The target is an HPr-family phosphocarrier protein from Oscillospiraceae, possibly one domain of a longer chain. HPr proteins relay phosphate in bacterial sugar uptake. Everything below, structures and outcomes alike, is computed; no assay has tested any of it, and whether any design really binds is unknown.

Target sequence: MLSTLRVMGGGEMVSEEVTVLNLLGLHARPIAKLVKTLSGSGDSVSLWKGDHSADAKDIYQIMMLDAKCGDQLKVCVDGPDESKTLETVVELFRAKFNET

The binder is a nanobody, numbered sequentially along the chain rather than by an antibody scheme.

Starting design: EVQLVESGGGLVQPGGSLRLSCAASGRTISDYAMAWFRQAPGQEREFVAGISPKNGKTLYADSVRGRFTNSRDNSKNTLYLQMNSLRAEDTAVYYCAALRVDYDDDTDEISYERYWGQGTLVTVSS

Co-folded model of the target and the binder:
Amino acid sequence: MLSTLRVMGGGEMVSEEVTVLNLLGLHARPIAKLVKTLSGSGDSVSLWKGDHSADAKDIYQIMMLDAKCGDQLKVCVDGPDESKTLETVVELFRAKFNET
Amino acid sequence: EVQLVESGGGLVQPGGSLRLSCAASGRTISDYAMAWFRQAPGQEREFVAGISPKNGKTLYADSVRGRFTNSRDNSKNTLYLQMNSLRAEDTAVYYCAALRVDYDDDTDEISYERYWGQGTLVTVSS
Repeated sequence: MLSTLRVMGGGEMVSEEVTVLNLLGLHARPIAKLVKTLSGSGDSVSLWKGDHSADAKDIYQIMMLDAKCGDQLKVCVDGPDESKTLETVVELFRAKFNET
Repeated sequence: EVQLVESGGGLVQPGGSLRLSCAASGRTISDYAMAWFRQAPGQEREFVAGISPKNGKTLYADSVRGRFTNSRDNSKNTLYLQMNSLRAEDTAVYYCAALRVDYDDDTDEISYERYWGQGTLVTVSS
């Protein structure tokens, strides 16, 4: 179930917690799919593991999160299509980036 | 291929400082994300600090932010970790890593390179 929260700064942003369900964690292949999915978006997208954040359009920043299976991340999206972009990202995590 | 050799580890008292070096050879590190990881006995390896190649952004684990500084000197092909205000929980083997991921949006191809050093032991003890 997605949730829409608050206005942050001078504009609205949305966030949701996701769980890494991939057995091998958020390794380079699912990260590349995430970055590709977001490459055409004008929204600002970040992933948070605790207080450690990554720009979701930067493969290296996401790799440095070192997110493993079972870890919870917070997805934050701010921009003109933020609700749709958040839904897209959440579905990628739920579908395990189409990995078995 | 890239070879990484860490040095500078040792025994230090709590509150002390230590500087680790990671000398790279084989290729220049400017094209790589460079990072430090550490592993304490019986624990999983954890991220400490990193430098992204694309925008040069430095990232730090929350437990070390404000105490550690990750930097690189491309002319010496060397990565440094300045560790200040050391604590007992910083005791670990510290590993240098060089990471390169090329994603070609036009061809949807992904290539991966990952290299690890052998590690250098840091012990923080009274």

In its modelled pose, the starting design sits across two helical stretches of the target, one around A28 to A32 and the other around I59 to M64. From the binder's CDR1, A33 rests on target Y60. From CDR2, P53 also meets Y60, while L59 lies against Q61 and M64. CDR3 supplies the most contacts: V101 nestles among I59, Y60 and M63 and its backbone hydrogen-bonds to Y60, Y103 and I110 reach A32, Y112 covers A28, and D108 forms a salt bridge with K36. Framework residue F47 lies against H52 and M64, and D62 sits beside D51.

Each round makes one or more substitutions in the running best, the strongest predicted design so far.

Round 1: S52L + E113T

Predicted binding change for S52L + E113T: an increase, so both substitutions are carried forward. In CDR2, S52 only brushes target residues D58, Y60 and M64, whereas L52 lies firmly against Q61. In CDR3, position 113 has no lasting target contact before or after. Elsewhere, L99 now reaches M63 and M64, and Y112 reaches H27. The larger, greasier side chain at 52 probably helps, but the two changes are not separated here.

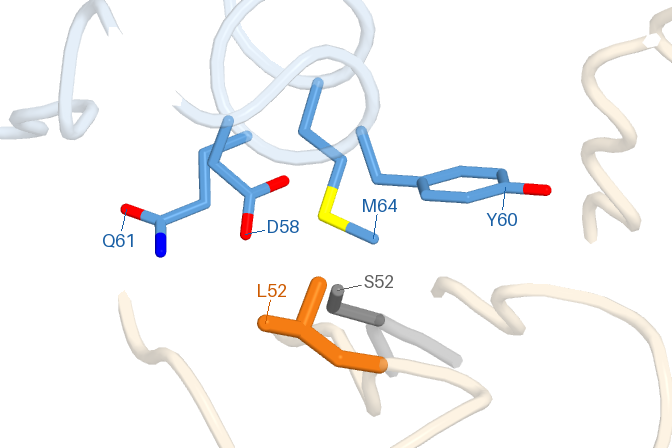
S52L in close-up, with the old side chain gray, the new one orange and target residues D58, Y60, Q61 and M64 blue. In every panel, a dashed line is a polar contact in that particular model; the text follows the consensus of the predictions, so the two can differ.

Round 2: A33K + S111I

According to the prediction, the A33K + S111I variant binds the target far worse than the running best, which stays unchanged. A33, in CDR1, rests its small methyl group on Y60; S111, in CDR3, grazes A28. With both replaced, the model no longer settles on a trustworthy placement, so no new contacts can be read. A long, charged lysine is plausibly a poor match for a spot filled by alanine, though S111I may share the blame.

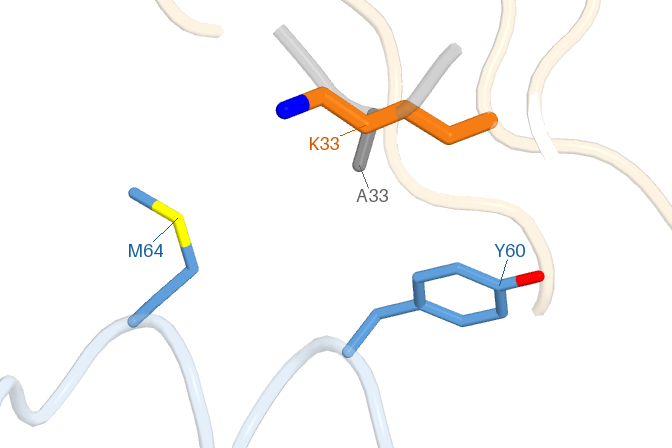
A33K in close-up, with target residues Y60 and M64.

Round 3: G50L + Y112F

Predicted binding with G50L + Y112F worsens greatly, and neither substitution is kept. G50, in CDR2, lightly touches M64, while Y112, in CDR3, lies over H27, A28 and M63. Phenylalanine differs from tyrosine only by the missing hydroxyl; leucine puts a bulky side chain where glycine has none. The variant has no reliable modelled pose, and the pair leaves open which change does the harm.

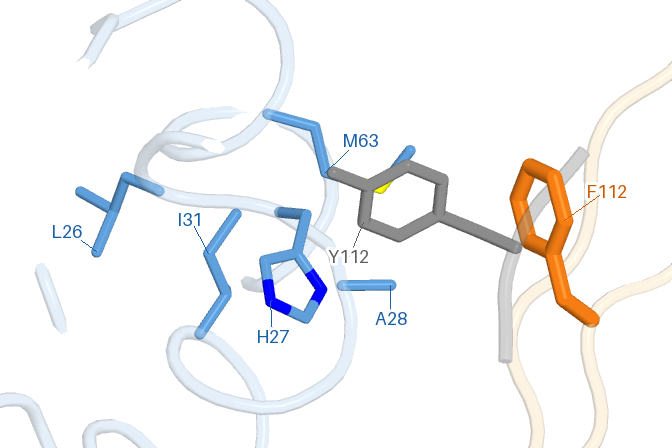
Y112F in close-up, with target residues L26, H27, A28, I31 and M63.

Round 4: A33L

Predicted binding change for A33L: a large decrease, so A33 stays. This substitution tests the CDR1 position alone. Leucine is as apolar as alanine but larger, and with it the contact on Y60 can no longer be placed with confidence. Since polarity hardly changes, the likely problem is size: there seems to be little spare room between A33 and the target.

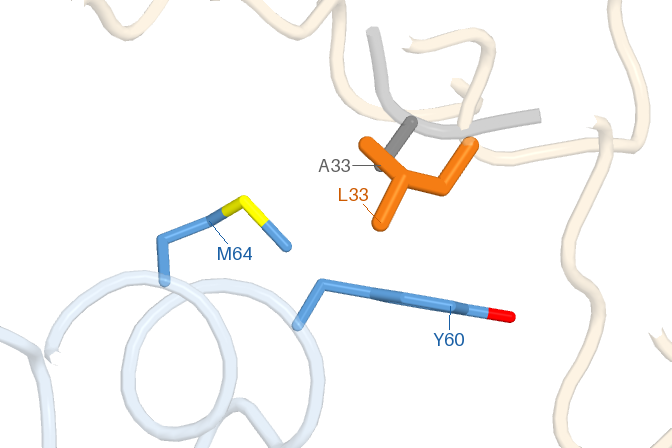
A33L in close-up, with target residues Y60 and M64.

Round 5: L99F + R100Q + T107G

According to the prediction, the L99F + R100Q + T107G variant binds the target better than the running best, and all three CDR3 substitutions are carried forward. F99 keeps the contacts L99 had with Y60, M63 and M64, now through an aromatic ring. Position 100 trades a glancing touch on Y60 for one on M63, and position 107 meets nothing on the target in either form. Y112 gains I59 and R114 gains M63, while V101 loses I59 and its backbone hydrogen bond to Y60, and D108 loses its salt bridge with K36. The ring at 99 may suit this apolar, partly aromatic patch, but the credit cannot be divided among the three.

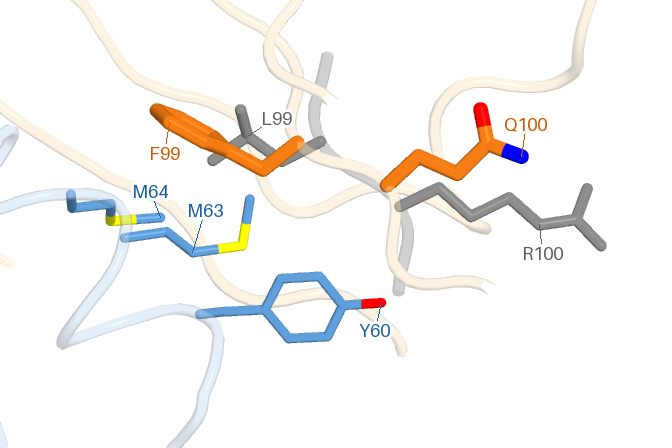
L99F and R100Q in close-up, with target residues Y60, M63 and M64.

Round 6: F99W + Y112N

Predicted binding with F99W + Y112N worsens, and the running best stands. In CDR3, W99 keeps Y60 and M63 but loses M64. Y112 had been lying across A28, I31, A32, I59 and M63; N112 keeps only A28. The framework also loses a backbone hydrogen bond between D62 and the target's D51, leaving two acids close together. The shrunken apolar contact is a likely cause, with the shares of the two substitutions unresolved.

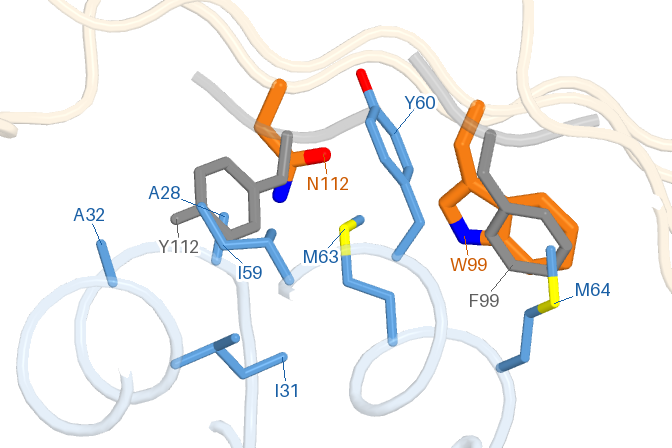
Y112N and F99W in close-up, with target residues A28, I31, A32, I59, Y60, M63 and M64.

Round 7: Y112D

Predicted binding change for Y112D: a large increase, and D112 is carried forward. This CDR3 substitution is made alone, so the gain belongs to it. The tyrosine's broad contact with A28, I31, A32, I59 and M63 shrinks to A28 and M63, but the aspartate side chain hydrogen-bonds to the backbone of A28. V101 also picks up M63. The new polar bond presumably outweighs the lost apolar surface.

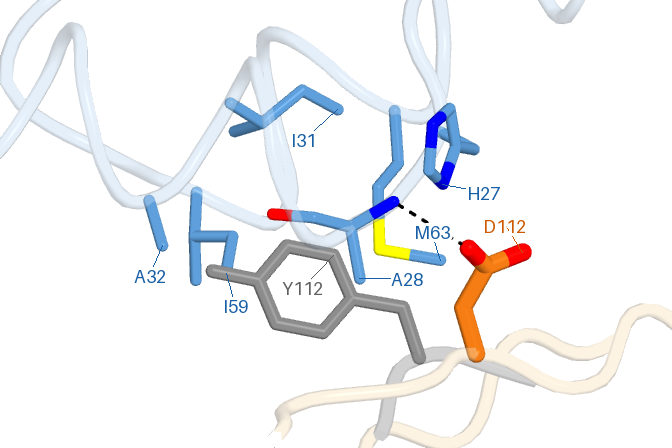
Y112D in close-up, with target residues H27, A28, I31, A32, I59 and M63.

Round 8: L59Y + F99T

According to the prediction, the L59Y + F99T variant binds the target far worse than the running best, so both are dropped. In CDR2, Y59 stays against Q61 and adds a hydrogen bond to it. In CDR3, T99 keeps M63 but gives up Y60 and M64. R114 loses its contact with M63 and its hydrogen bond to the backbone of L26. The small, polar threonine probably leaves the apolar patch poorly covered, though L59Y cannot be cleared.

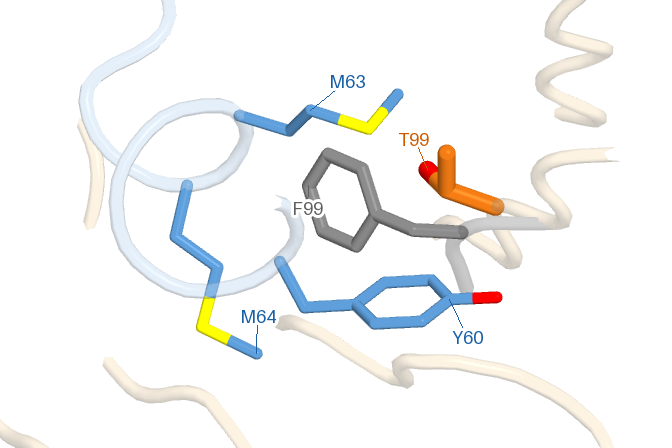
F99T in close-up, with target residues Y60, M63 and M64.

Round 9: A33G + G50K + E109Q

Predicted binding with A33G + G50K + E109Q worsens greatly, and none of the three is kept. A33 rests on Y60, G50 skims M64, and E109, in CDR3, passes close to R29. The changes remove a methyl group, add a long charged chain and neutralize an acid, respectively. The model gives no dependable pose for the result, so the contacts cannot say which matters most.

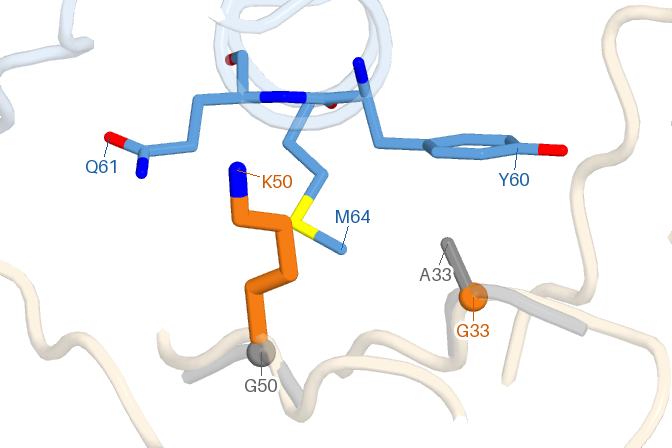
G50K and A33G laid onto the earlier design's pose, with target residues Y60, Q61 and M64.

Round 10: L59E

Predicted binding change for L59E: a decrease, so L59 stays. In CDR2, leucine lies snugly against Q61; glutamate merely grazes it. A35 loses M64 and D112 loses M63, while V101 gains A28. A charged side chain probably gives up apolar contact here without finding an opposite charge in return.

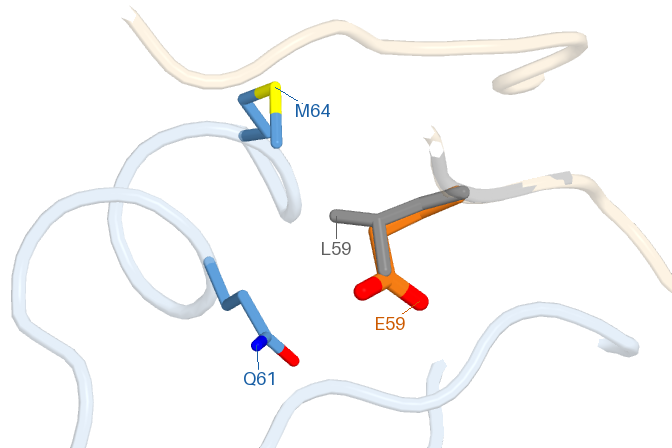
L59E in close-up, with target residues Q61 and M64.

Round 11: I51S + L52I

According to the prediction, the I51S + L52I variant binds the target about as well as the running best, which is left as it is. Both positions are in CDR2. Residue 51 touches M64 only lightly, as isoleucine or as serine. At 52, isoleucine moves the contact from Q61 to Y60. The likely reading is that one apolar contact replaces another of similar worth.

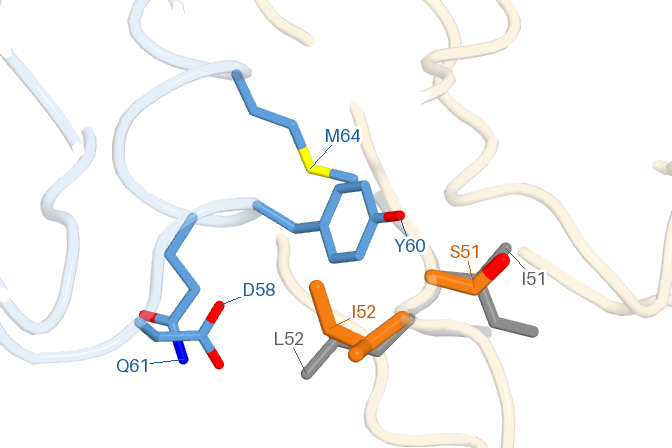
L52I and I51S in close-up, with target residues D58, Y60, Q61 and M64.

Round 12: A33L + L52I + D112R

Predicted binding with A33L + L52I + D112R worsens greatly, and the running best is kept. The variant has no pose the model can vouch for. A33L alone already gave a large predicted loss in round 4, so it could account for this one. D112R also swaps the acid bound to the backbone of A28 for a long, positively charged side chain, but its own effect is hidden.

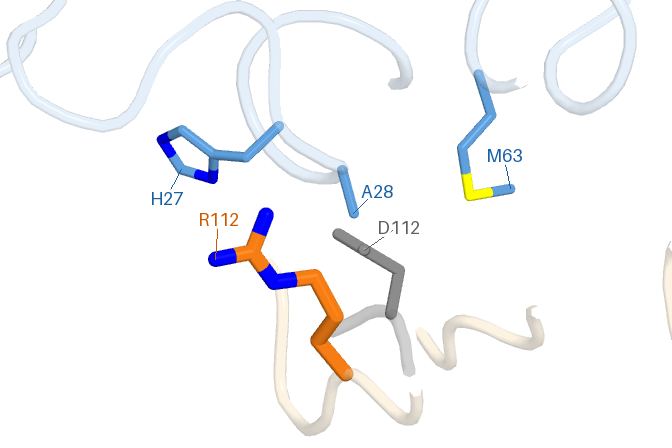
D112R in close-up, with target residues H27, A28 and M63.

Round 13: G50F

Predicted binding change for G50F: a large decrease, so G50 stays. Glycine, in CDR2, just meets M64. Phenylalanine brings a large ring to the same place, and the modelled pose becomes unreliable. With no other substitution involved, bulk at position 50 is the probable cause.

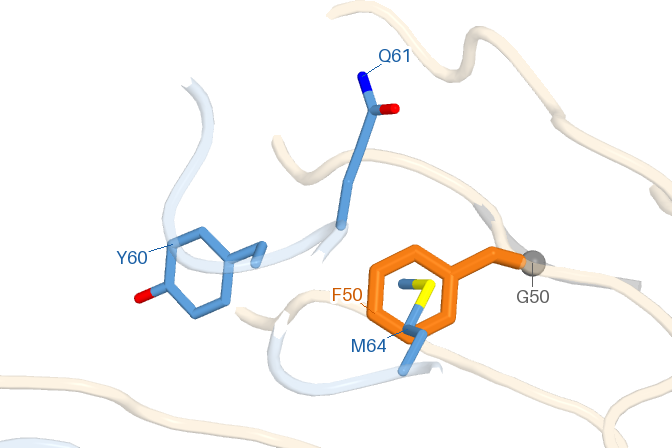
G50F laid onto the earlier design's pose, with target residues Y60, Q61 and M64.

Round 14: I51V + L59F + F99S

According to the prediction, the I51V + L59F + F99S variant binds the target far worse than the running best, and nothing is carried forward. V51 loses the light touch on M64, while F59 keeps Q61 and adds M64. In CDR3, S99 retains only faint contact with Y60 and M63. R114 again loses M63 and its bond to the L26 backbone. The small, polar serine is a plausible weak point, but the three changes are not separated.

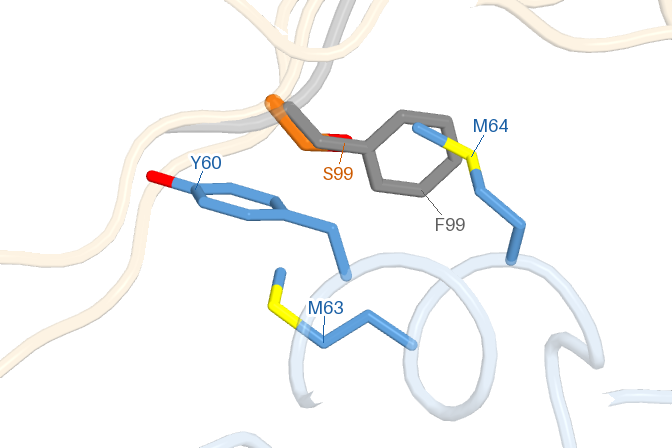
F99S in close-up, with target residues Y60, M63 and M64.

Round 15: A33I

Predicted binding with A33I worsens, and alanine stays in CDR1. Here the pose holds, and I33 touches more of the target than A33 does: M63 and M64 as well as Y60. Yet A35 and F99 both lose M64, and R114 loses its hydrogen bond to the L26 backbone. The larger side chain probably displaces its neighbors, costing more than it adds.

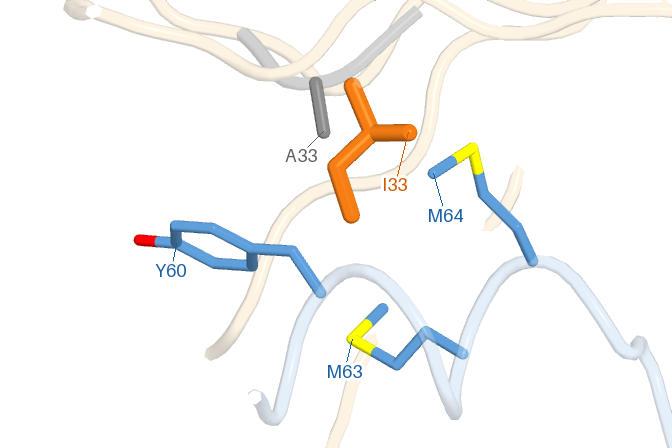
A33I in close-up, with target residues Y60, M63 and M64.

Round 16: F99L + D112Y

Predicted binding change for F99L + D112Y: a large decrease, so both CDR3 positions stay as they are. L99 touches the same three residues as F99: Y60, M63 and M64. Y112 spreads over H27, A28, I31 and M63 but lacks aspartate's bond to the A28 backbone. Losing that bond is the likelier cause, in keeping with round 7, though F99L may contribute.

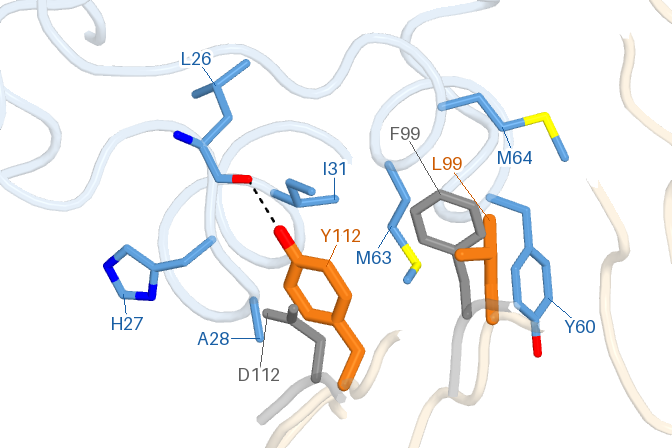
D112Y and F99L in close-up, with target residues L26, H27, A28, I31, Y60, M63 and M64.

Round 17: L52A

According to the prediction, the L52A variant binds the target far worse than the running best, so L52 stays. Leucine, in CDR2, lies against Q61; alanine finds no lasting contact on the target. As the only change, it suggests that a side chain of some length is needed to reach the surface from here.

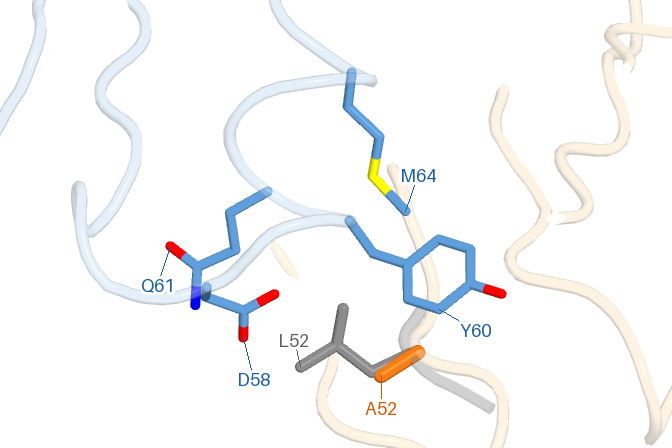
L52A in close-up, with target residues D58, Y60, Q61 and M64.

Round 18: E109D

Predicted binding with E109D holds about level, and the running best keeps E109. In CDR3, glutamate passes near R29 without engaging it closely, whereas aspartate forms a salt bridge with it. The contacts do not explain why this brings no predicted gain.

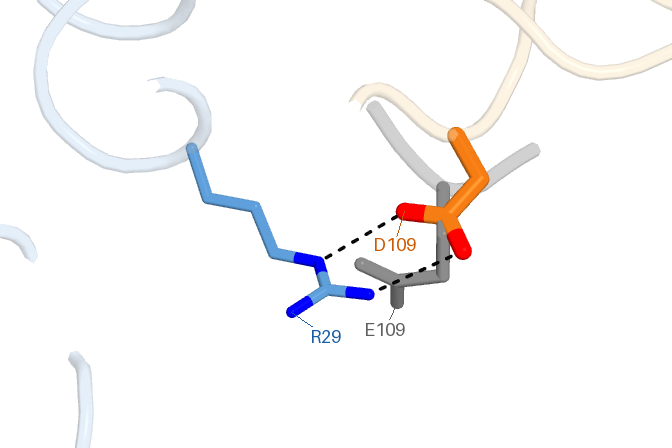
E109D in close-up, with target residue R29.

Round 19: L52G + Q100R + D112Y

Predicted binding change for L52G + Q100R + D112Y: a large decrease, and the running best is unchanged. G52 loses the contact with Q61, R100 shifts its faint touch from M63 to Y60, and Y112 keeps A28 but not the bond to its backbone. V101 regains a backbone hydrogen bond to Y60, and Y103 gains I59. The lost contacts at 52 and 112 are both plausible causes, which this combination cannot separate.

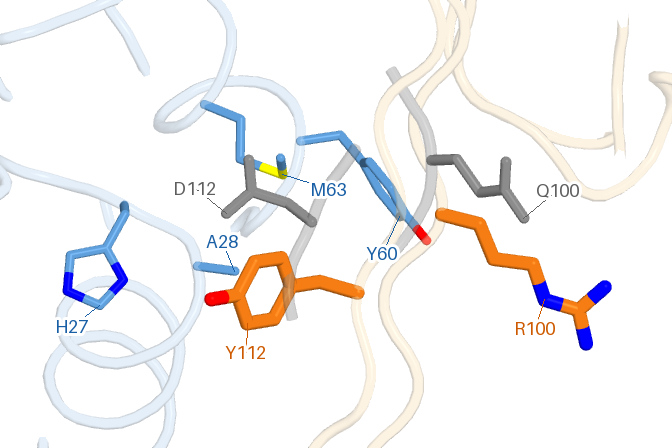
D112Y and Q100R in close-up, with target residues H27, A28, Y60 and M63.

The overall best

The best design is the one reached in round 7, carrying S52L, E113T, L99F, R100Q, T107G and Y112D. It is predicted to bind far better than the starting design.

Final design: EVQLVESGGGLVQPGGSLRLSCAASGRTISDYAMAWFRQAPGQEREFVAGILPKNGKTLYADSVRGRFTNSRDNSKNTLYLQMNSLRAEDTAVYYCAAFQVDYDDDGDEISDTRYWGQGTLVTVSS

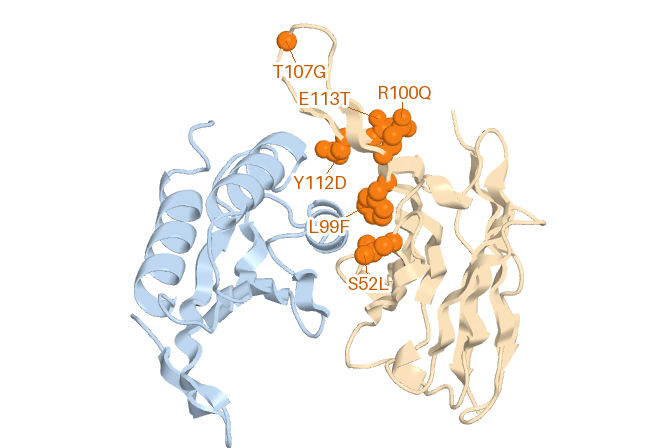
The whole final complex, with the target pale blue, the binder pale orange and the side chains that differ from the start shown as orange spheres.

What this target wants from a binder

The predictions favor an apolar surface over target residues Y60, M63 and M64, framed by a few well-placed polar bonds. At 99, phenylalanine appears in the best design, and the variants with threonine or serine there fare far worse, but position 99 is never tested alone. At 52, leucine is favored and alanine is clearly too small; isoleucine looks tolerable in one pairing. At 59, leucine is preferred to glutamate, while the aromatic replacements were tried only in losing combinations.

Two positions call for restraint. Residue 33 should stay alanine, since leucine and isoleucine each lower predicted binding on their own. Residue 50 should stay glycine, since phenylalanine alone is enough to upset the pose.

Position 112 gives the clearest lesson: aspartate, hydrogen-bonded to the backbone of A28, is strongly favored over tyrosine, even though tyrosine touches more residues. Around it, R114 hydrogen-bonds to the backbones of L26 and M63 and pairs with D66, while D62 and S63 bond to D51. These contacts look worth protecting, although R114 and S63 were never varied themselves.

What to avoid, then, is bulk at 33 and 50, a lost apolar contact at 52, and a charge at 59. It is also unwise to judge a substitution by the number of its contacts: A33I adds contacts and is predicted to do worse, and E109D gains a salt bridge with no predicted benefit.